# Side-chain replacements in an antibody Fv against a LuxR-type helix-turn-helix protein

The target, an HTH luxR-type domain-containing protein from Oceanicoccus: MTSIYEASAGLKVLPAAVIQQFQFTEAESVLCLGLVQGKSIDDVADENSQPREILRDQFHNLLVKTGTDNEAKLVTVVLSSAE

The starting Fv: VH: DVQLQESGPSLVKPSQTLSLTCSVTGDSIDSRIWSWIRKFPGNRLEYMGYVSFSGKTDYNPSLKSRISITRDTSKNQYYLDLNSVTTEDTATYYCANFAGDYWGQGTLVTVSA VL: DIVLTQSPATLSVTPGNSVSLSCRASQSVRKLLHWYQQKSHESPRLLIKYATQLESGIPSRFSGSGSGTDFTLSINSVETEDFGMYFCQQSTGQPITFGGGTKLEIK

This is the structural model for those sequences.
């Protein structure tokens, strides 16, 4: 396991630099943090009492803003940028 | 592994619609965001637009309302339609995933009377 | 549109020597700048993502640097298979744009 993965397991908040780099909204940041913590989109939806369809739209926006096309790439890019 | 392949006509007449297909294997069309890019004579690349796993699209403003990118999940394909073409639309057309690590081979489309 | 200006347009190099290719953005793209190689009759190949991150399977002689508006692709000890076109691309804006390219050719 790399030090990046160990850091992600303990991450409680996205660094402001990451949010600024990718221009995340507050809602997008909540989803992104959950995904980085290893939660599913469904887990984040349940925790925030939000419809899955809303989270799917936010997930799309996260991918576009980061230049990624799936969850694995999104998580990797965010963790690499959080250094 | 993910593979993309463009197909469609190599010659289109001015004012017609250019229609291309991208066939995707090794992944579901529903799992990513998929793009069309073209390369003009003289090596200029233009990003045309994308279609998302959710069906959401976004298009280069330079193409205005001439462009449509659609998909068919049952065939695992996505499509480019470019309306009212002119000779300036002559280019090699590529399909690619949004992250840019998988590309089709490209297909040259010539627009000529 | 965000304009990416690549220089030089053509770069002649003897294999074994090192080179640097420039990409300058008309406004900040932060680190959302990517580099592609395209050889004759081939599709573009992603080399560097997010200004500095080497794509899996790309030789370590390739590296990227920069942030904001000024970016550099470096190739240490150019090999004969490295000749071809190099493009930068930014992913911050609508639309996504590419640079005009640098042709790397044998001296």
């Amino acid at each position: 396991m790399t030090s990046i993965y160990e850091a992600s397991a303990g991450l409680k908040v996205l660094p402001a630099a990451v949010i600024q780099q990718f221009q995340f909204t507050e809602a997008e940041s909540v989803l992104c943090l959950g995904l980085v913590q290893g939660k599913s989109i469904d887990d984040v939806a349940d925790e925030n009492s939000q419809p899955r369809e809303i989270l799917r739209d936010q997930f799309h926006n996260l991918l576009v803003k980061t230049g990624t096309d799936n969850e694995a790439k999104l998580v990797t890019v965010v963790l690499s940028s959080a250094e | 592994d993910v593979q993309l392949q463009e197909s469609g006509p190599s010659l289109v007449k001015p004012s017609q619609t250019l229609s291309l297909t991208c066939s995707v294997t090794g992944d579901s069309i529903d799992s990513r965001i998929w793009s069309w890019i073209r390369k003009f004579p003289g090596n200029r690349l233009e990003y045309m637009g994308y279609v998302s796993f959710s069906g959401k699209t976004d298009y280069n403003p330079s193409l205005k309302s001439r462009i449509s990118i659609t998909r068919d999940t049952s065939k695992n394909q996505y499509y480019l339609d470019l309306n009212s073409v002119t000779t300036e639309d002559t280019a090699t057309y590529y399909c690619a995933n949004f992250a840019g690590d998988y590309w089709g081979q490209g297909t040259l489309v010539t627009v000529s009377a | 549109d965000i304009v990416l200006t690549q220089s030089p347009a053509t770069l002649s190099v003897t294999p074994g020597n090192s080179v640097s290719l420039s990409c300058r953005a008309s406004q900040s793209v932060r680190k959302l700048l990517h580099w592609y190689q395209q050889k004759s009759h081939e599709s573009p190949r992603l080399l560097i993502k997010y200004a500095t991150q080497l794509e899996s399977g790309i030789p370590s002689r390739f590296s990227g640097s920069g942030s904001g508006t000024d970016f550099t692709l470096s190739i240490n000890s150019v090999e004969t298979e490295d000749f071809g076109m190099y493009f930068c691309q930014q992913s911050t804006g609508q639309p996504i744009t590419f640079g005009g390219g640098t042709k790397l050719e044998i001296k």

H: and L: mark heavy- and light-chain residues, numbered sequentially along each chain, and unprefixed residues belong to the target. Every structure and binding outcome here came from computation, not experiment.

The heavy chain covered a helix bearing His60, Leu63 and Val64, the loop from Gly67 to Asn70, and helical Lys73. The light chain reached Gln21, Phe22, Gln23, Thr66 and Val77. Each candidate was built on and compared with the baseline, the best design so far.

## H:D101V/L:L32F/L:Q53L

H:Asp101 formed a salt bridge with Lys73 near the like-charged Asp69, L:Leu32 rested against Phe22, and L:Gln53 grazed Ser80. The candidate came out far behind in the prediction. No reliable binding arrangement emerged, leaving the cause unresolved.

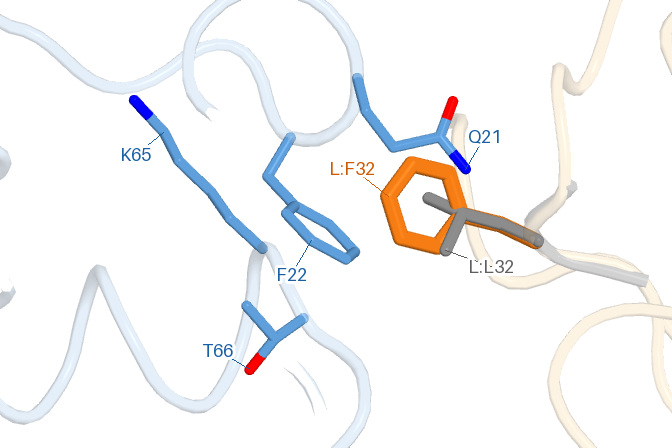
L:L32F overlaid on the earlier pose near Gln21, Phe22 and Thr66, with the old side chain gray, the new one orange and target residues blue. In every panel, a dashed line is a polar contact in that particular model; the text counts only contacts that most of the models share.

## H:S52T/H:N97I/L:S91P

H:Ser52 hydrogen-bonded to His60 and H:Asn97 to Asp69, while L:Ser91 brushed Val64. Binding was predicted to be much weaker. The model could not place the Fv convincingly. Isoleucine cannot supply asparagine's hydrogen bond, but either accompanying replacement could also have mattered.

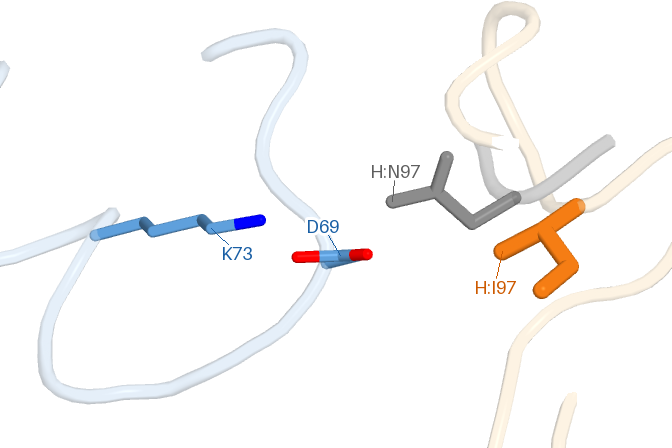
H:N97I beside Asp69 and Lys73.

## H:F98M

H:Phe98, in CDR-H3, lay against Val64 and Gly67. With methionine, the modelled interface deteriorated. Only its Gly67 contact survived, although L:Tyr50 gained Phe22. A flexible chain probably covered this patch less well than a flat ring.

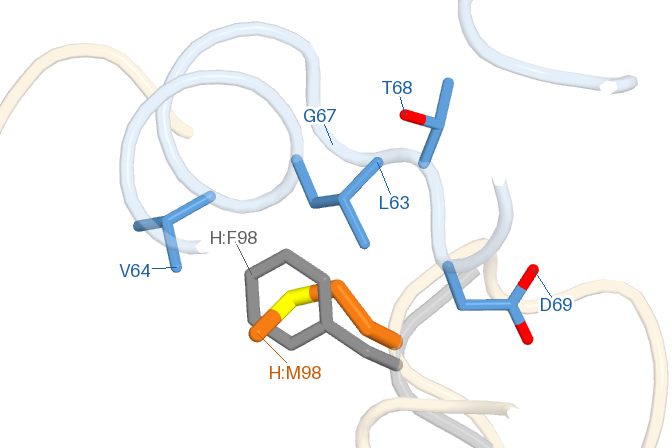
H:F98M beside Val64 and Gly67.

## H:R32L/H:F98A/L:L32A

H:Arg32 paired with Asp69 close to the positive Lys73, H:Phe98 covered Val64 and Gly67, and L:Leu32 touched Phe22. This combination was computed to be strongly unfavorable. It yielded no trustworthy pose, perhaps because three contacts were pared back together.

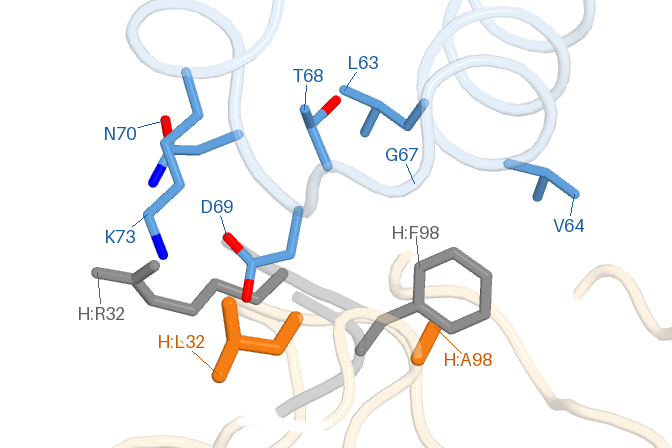
H:R32L/H:F98A near Val64, Gly67, Asp69 and Lys73.

## H:Y50M/H:S52N/H:D101L

H:Tyr50 and H:Ser52 hydrogen-bonded to His60, the tyrosine also touching Val64, and H:Asp101 paired with Lys73. The candidate was far inferior by the score. H:Asn52 still bonded to His60, but H:Met50 retained only Val64 and H:Leu101 scarcely reached Lys73. Losing two polar interactions plausibly contributed.

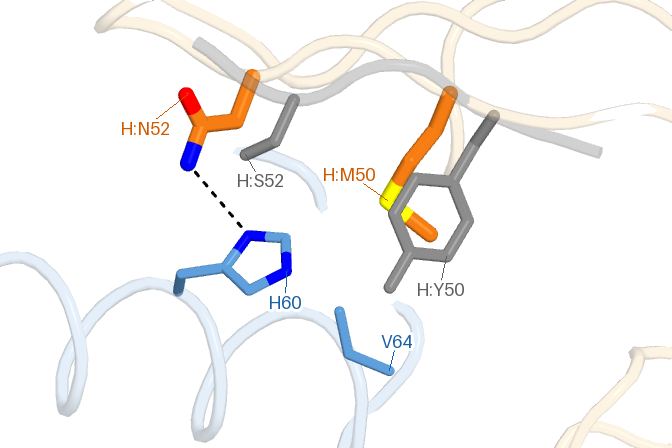
H:Y50M/H:S52N beside His60 and Val64.

## L:I96R

L:Ile96, in CDR-L3, had no lasting contact with the target. The arginine variant was predicted to bind more tightly and became the baseline. L:Arg96 only skimmed Gly67, and L:Tyr50 picked up Phe22. These contacts explained little, though positive charge may have suited the loop carrying Asp69.

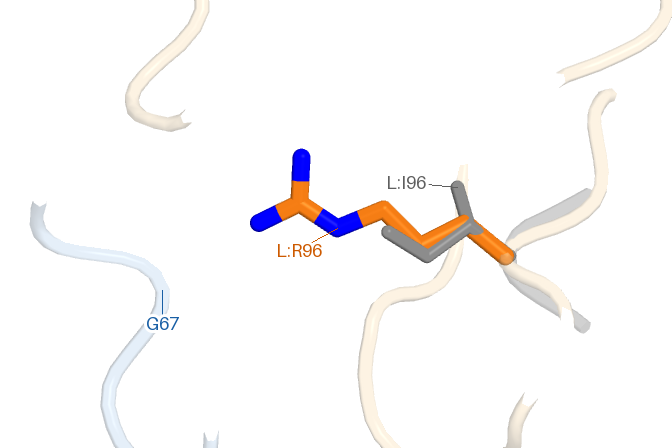
L:I96R near Gly67.

## H:F53R

H:Phe53, in CDR-H2, nestled against Phe59, His60 and Leu63. Arginine came out behind in the prediction. It kept only Phe59, and H:Ser52 and H:Lys56 also lost His60. This largely nonpolar helix face apparently preferred a ring to a charged chain.

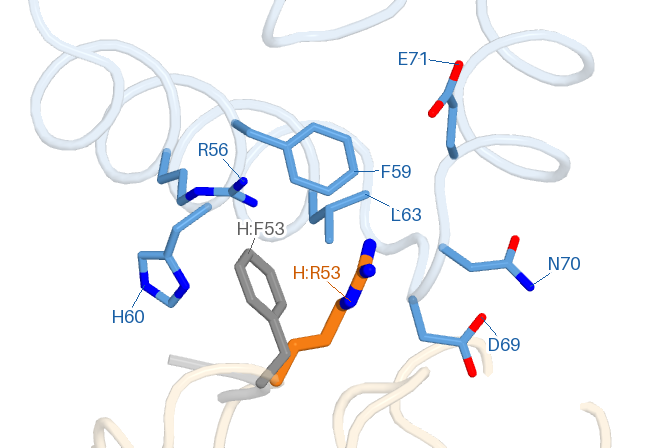
H:F53R beside Phe59, His60 and Leu63.

## L:R96D

L:Arg96 lightly touched Gly67. On reversing its charge, the modelled interface deteriorated sharply. L:Asp96 made no persistent target contact, and a new bond from L:Lys49 to the Gly67 backbone did not compensate. Arginine ranking above isoleucine, with aspartate well below arginine, suggested an electrostatic preference.

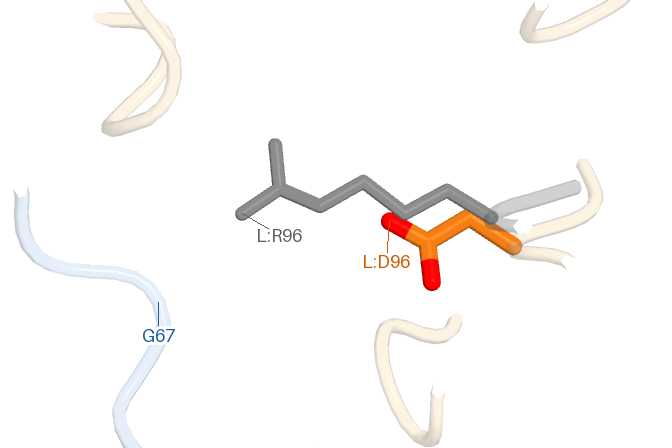
L:R96D near Gly67.

## H:D101G

H:Asp101, in CDR-H3, bridged to Lys73 despite the nearby Asp69. The glycine variant was predicted to bind much more weakly. The bridge vanished, H:Ala99 lost Lys73, and L:Lys49 now sat near that like charge. The ion pair evidently outweighed any repulsion from Asp69, although glycine may also have loosened the loop.

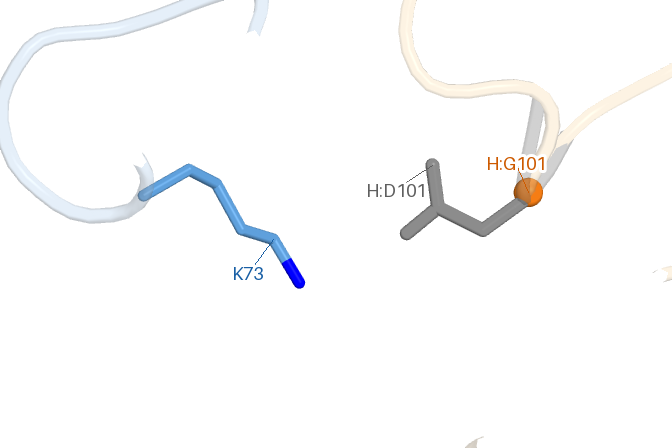
H:D101G near Lys73.

## H:R32Y/H:K56S/L:K31T

In this baseline, H:Arg32 paired with Asp69, H:Lys56 paired with Asp57 and touched His60, and L:Lys31 leaned on Gln21. The candidate was inferior by the score. H:Tyr32 still touched Asp69 and L:Thr31 hydrogen-bonded to Gln21, but both salt bridges disappeared, along with several heavy-chain contacts to His60. Those losses may have outweighed new contacts with Asp69.

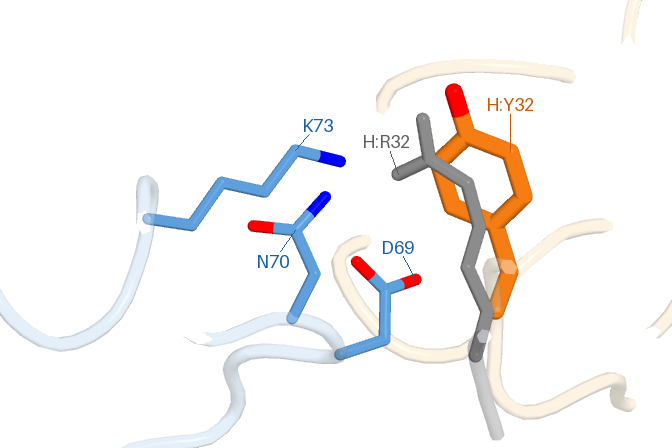
H:R32Y near Asp69, Asn70 and Lys73.

## H:F98T

The H:Phe98 ring spanned Val64 and Gly67. Threonine was computed to be strongly unfavorable. It held neither residue, probably being too short. Together with the methionine result, this pointed to a need for a broad side chain.

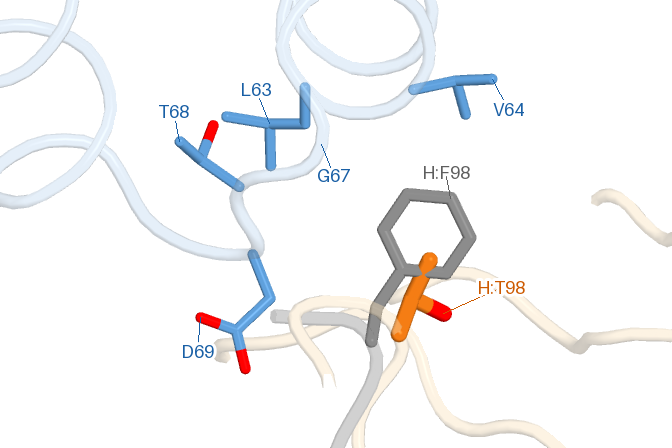
H:F98T near Val64 and Gly67.

## H:R32S/H:I33M/L:S91T

In CDR-H1, H:Arg32 bridged to Asp69 near Lys73, and H:Ile33 touched Leu63. L:Ser91 had no regular target contact. The modelled interface improved, and all three replacements were carried forward.

H:Ser32 hydrogen-bonded to the Asp69 backbone, H:Met33 reached His60, Leu63 and Asp69, and L:Thr91 grazed Val64. The backbones of H:Phe98 and H:Ala99 also bonded to Asp69, while H:Ser52 lost its bond to His60. Wider packing, new hydrogen bonds and less repulsion from Lys73 may have repaid the lost salt bridge, but no replacement was tested alone.

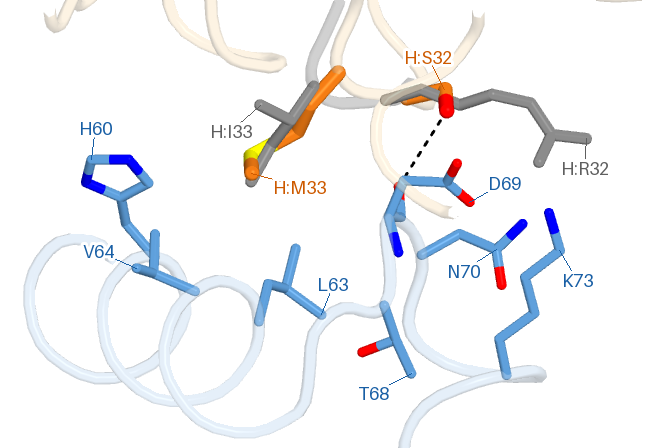
H:R32S/H:I33M near His60, Leu63, Asp69 and Lys73.

## H:N97M/H:D101S/L:Y50E

H:Asn97 hydrogen-bonded to Asp69, H:Asp101 paired with Lys73, and L:Tyr50 bonded to the Thr66 backbone while touching Val77. The prediction put this candidate far behind. H:Met97 merely touched Asp69, H:Ser101 let go of the target, and L:Glu50 shifted to Phe22 and Ser81. The missing Lys73 bridge was a likely contributor, given the glycine result.

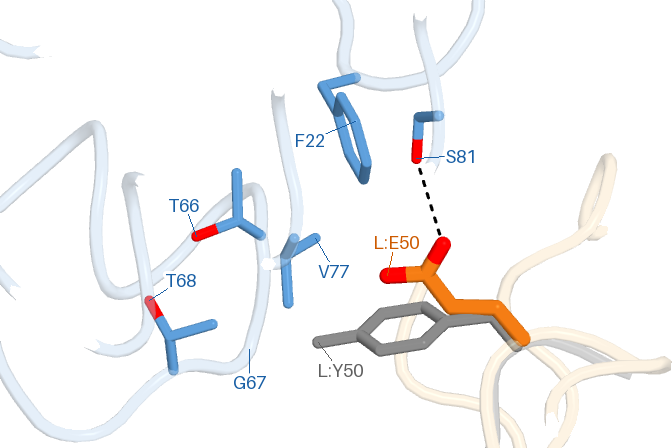
L:Y50E near Phe22, Thr66, Val77 and Ser81.

## H:F98Y/L:R30F/L:Y50F

H:Phe98 contacted Val64, Gly67 and Asp69. L:Arg30 touched Gln21 and Gln23, and L:Tyr50 touched Val77; these two also hydrogen-bonded to the backbones of Gln21 and Thr66, respectively. Predicted binding weakened. H:Tyr98 preserved its contacts, whereas the light-chain phenylalanines could make neither hydrogen bond, which made them the likelier cause.

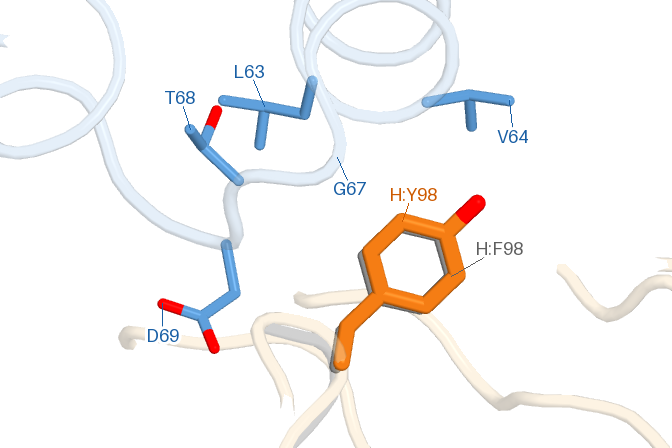
H:F98Y beside Val64, Gly67 and Asp69.

## L:L32T

L:Leu32, in CDR-L1, sat against Phe22. Threonine was essentially level by the score, so leucine stayed. The smaller side chain still reached Phe22, suggesting that this contact did not need leucine's full bulk.

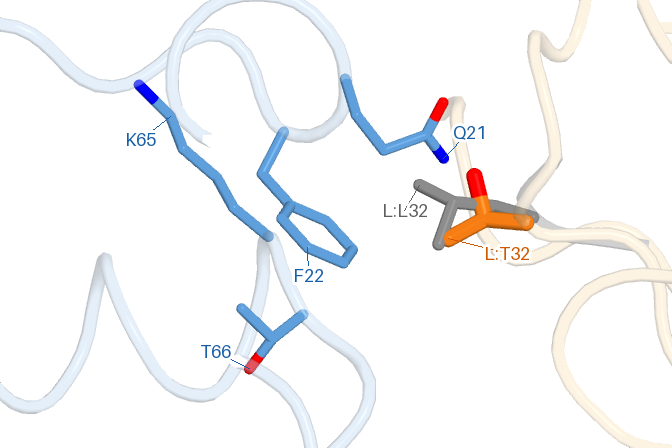
L:L32T beside Gln21 and Phe22.

## H:F53Y/H:N97S/H:A99L

H:Phe53 covered Phe59, His60 and Leu63, while H:Asn97 and the H:Ala99 backbone hydrogen-bonded to Asp69. The combination was computed to be unfavorable. H:Leu99 kept its bond and reached Lys73, but H:Ser97 lost the bond to Asp69, and both H:Tyr53 and H:Met33 lost His60. Either loss could have contributed.

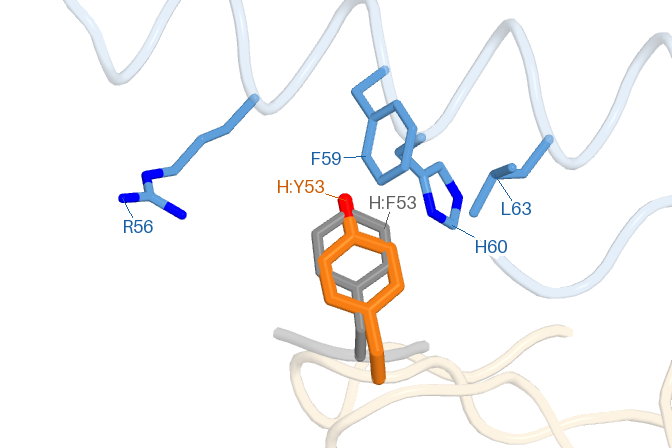
H:F53Y near Phe59, His60 and Leu63.

## The final design

The best design carried H:R32S/H:I33M/L:S91T/L:I96R. It was predicted to bind much more tightly than the starting Fv, with a confidently modelled interface.

Its sequence: VH: DVQLQESGPSLVKPSQTLSLTCSVTGDSIDSSMWSWIRKFPGNRLEYMGYVSFSGKTDYNPSLKSRISITRDTSKNQYYLDLNSVTTEDTATYYCANFAGDYWGQGTLVTVSA VL: DIVLTQSPATLSVTPGNSVSLSCRASQSVRKLLHWYQQKSHESPRLLIKYATQLESGIPSRFSGSGSGTDFTLSINSVETEDFGMYFCQQTTGQPRTFGGGTKLEIK

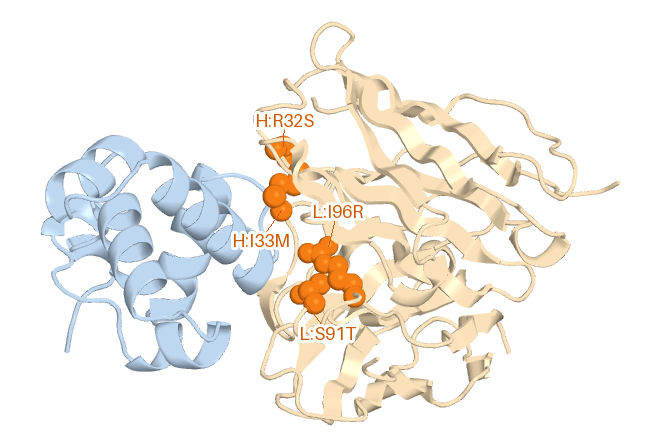
The final complex, with the target pale blue, the binder pale orange and side chains differing from the start as orange spheres.

## What the predictions favored at this site

Single replacements gave the clearest guidance. The predictions favored aromatic rings at H:98, over Val64 and Gly67, and at H:53, against Phe59, His60 and Leu63. They also favored aspartate at H:101 opposite Lys73, and arginine at L:96 despite its minimal contact. L:32 accepted either leucine or threonine.

Evidence from combinations was less certain. It supported surrounding Asp69 with hydrogen bonds from H:Ser32, H:Asn97 and the CDR-H3 backbone, with H:Met33 packed alongside. It also favored keeping H:Tyr50 on His60, H:Lys56 opposite Asp57, and L:Arg30 and L:Tyr50 as partners for the target's backbone.

The changes to avoid, by these predictions, were giving up either ring, removing the charge at H:101, placing an acid at L:96, and trading hydrogen-bonding side chains for nonpolar ones.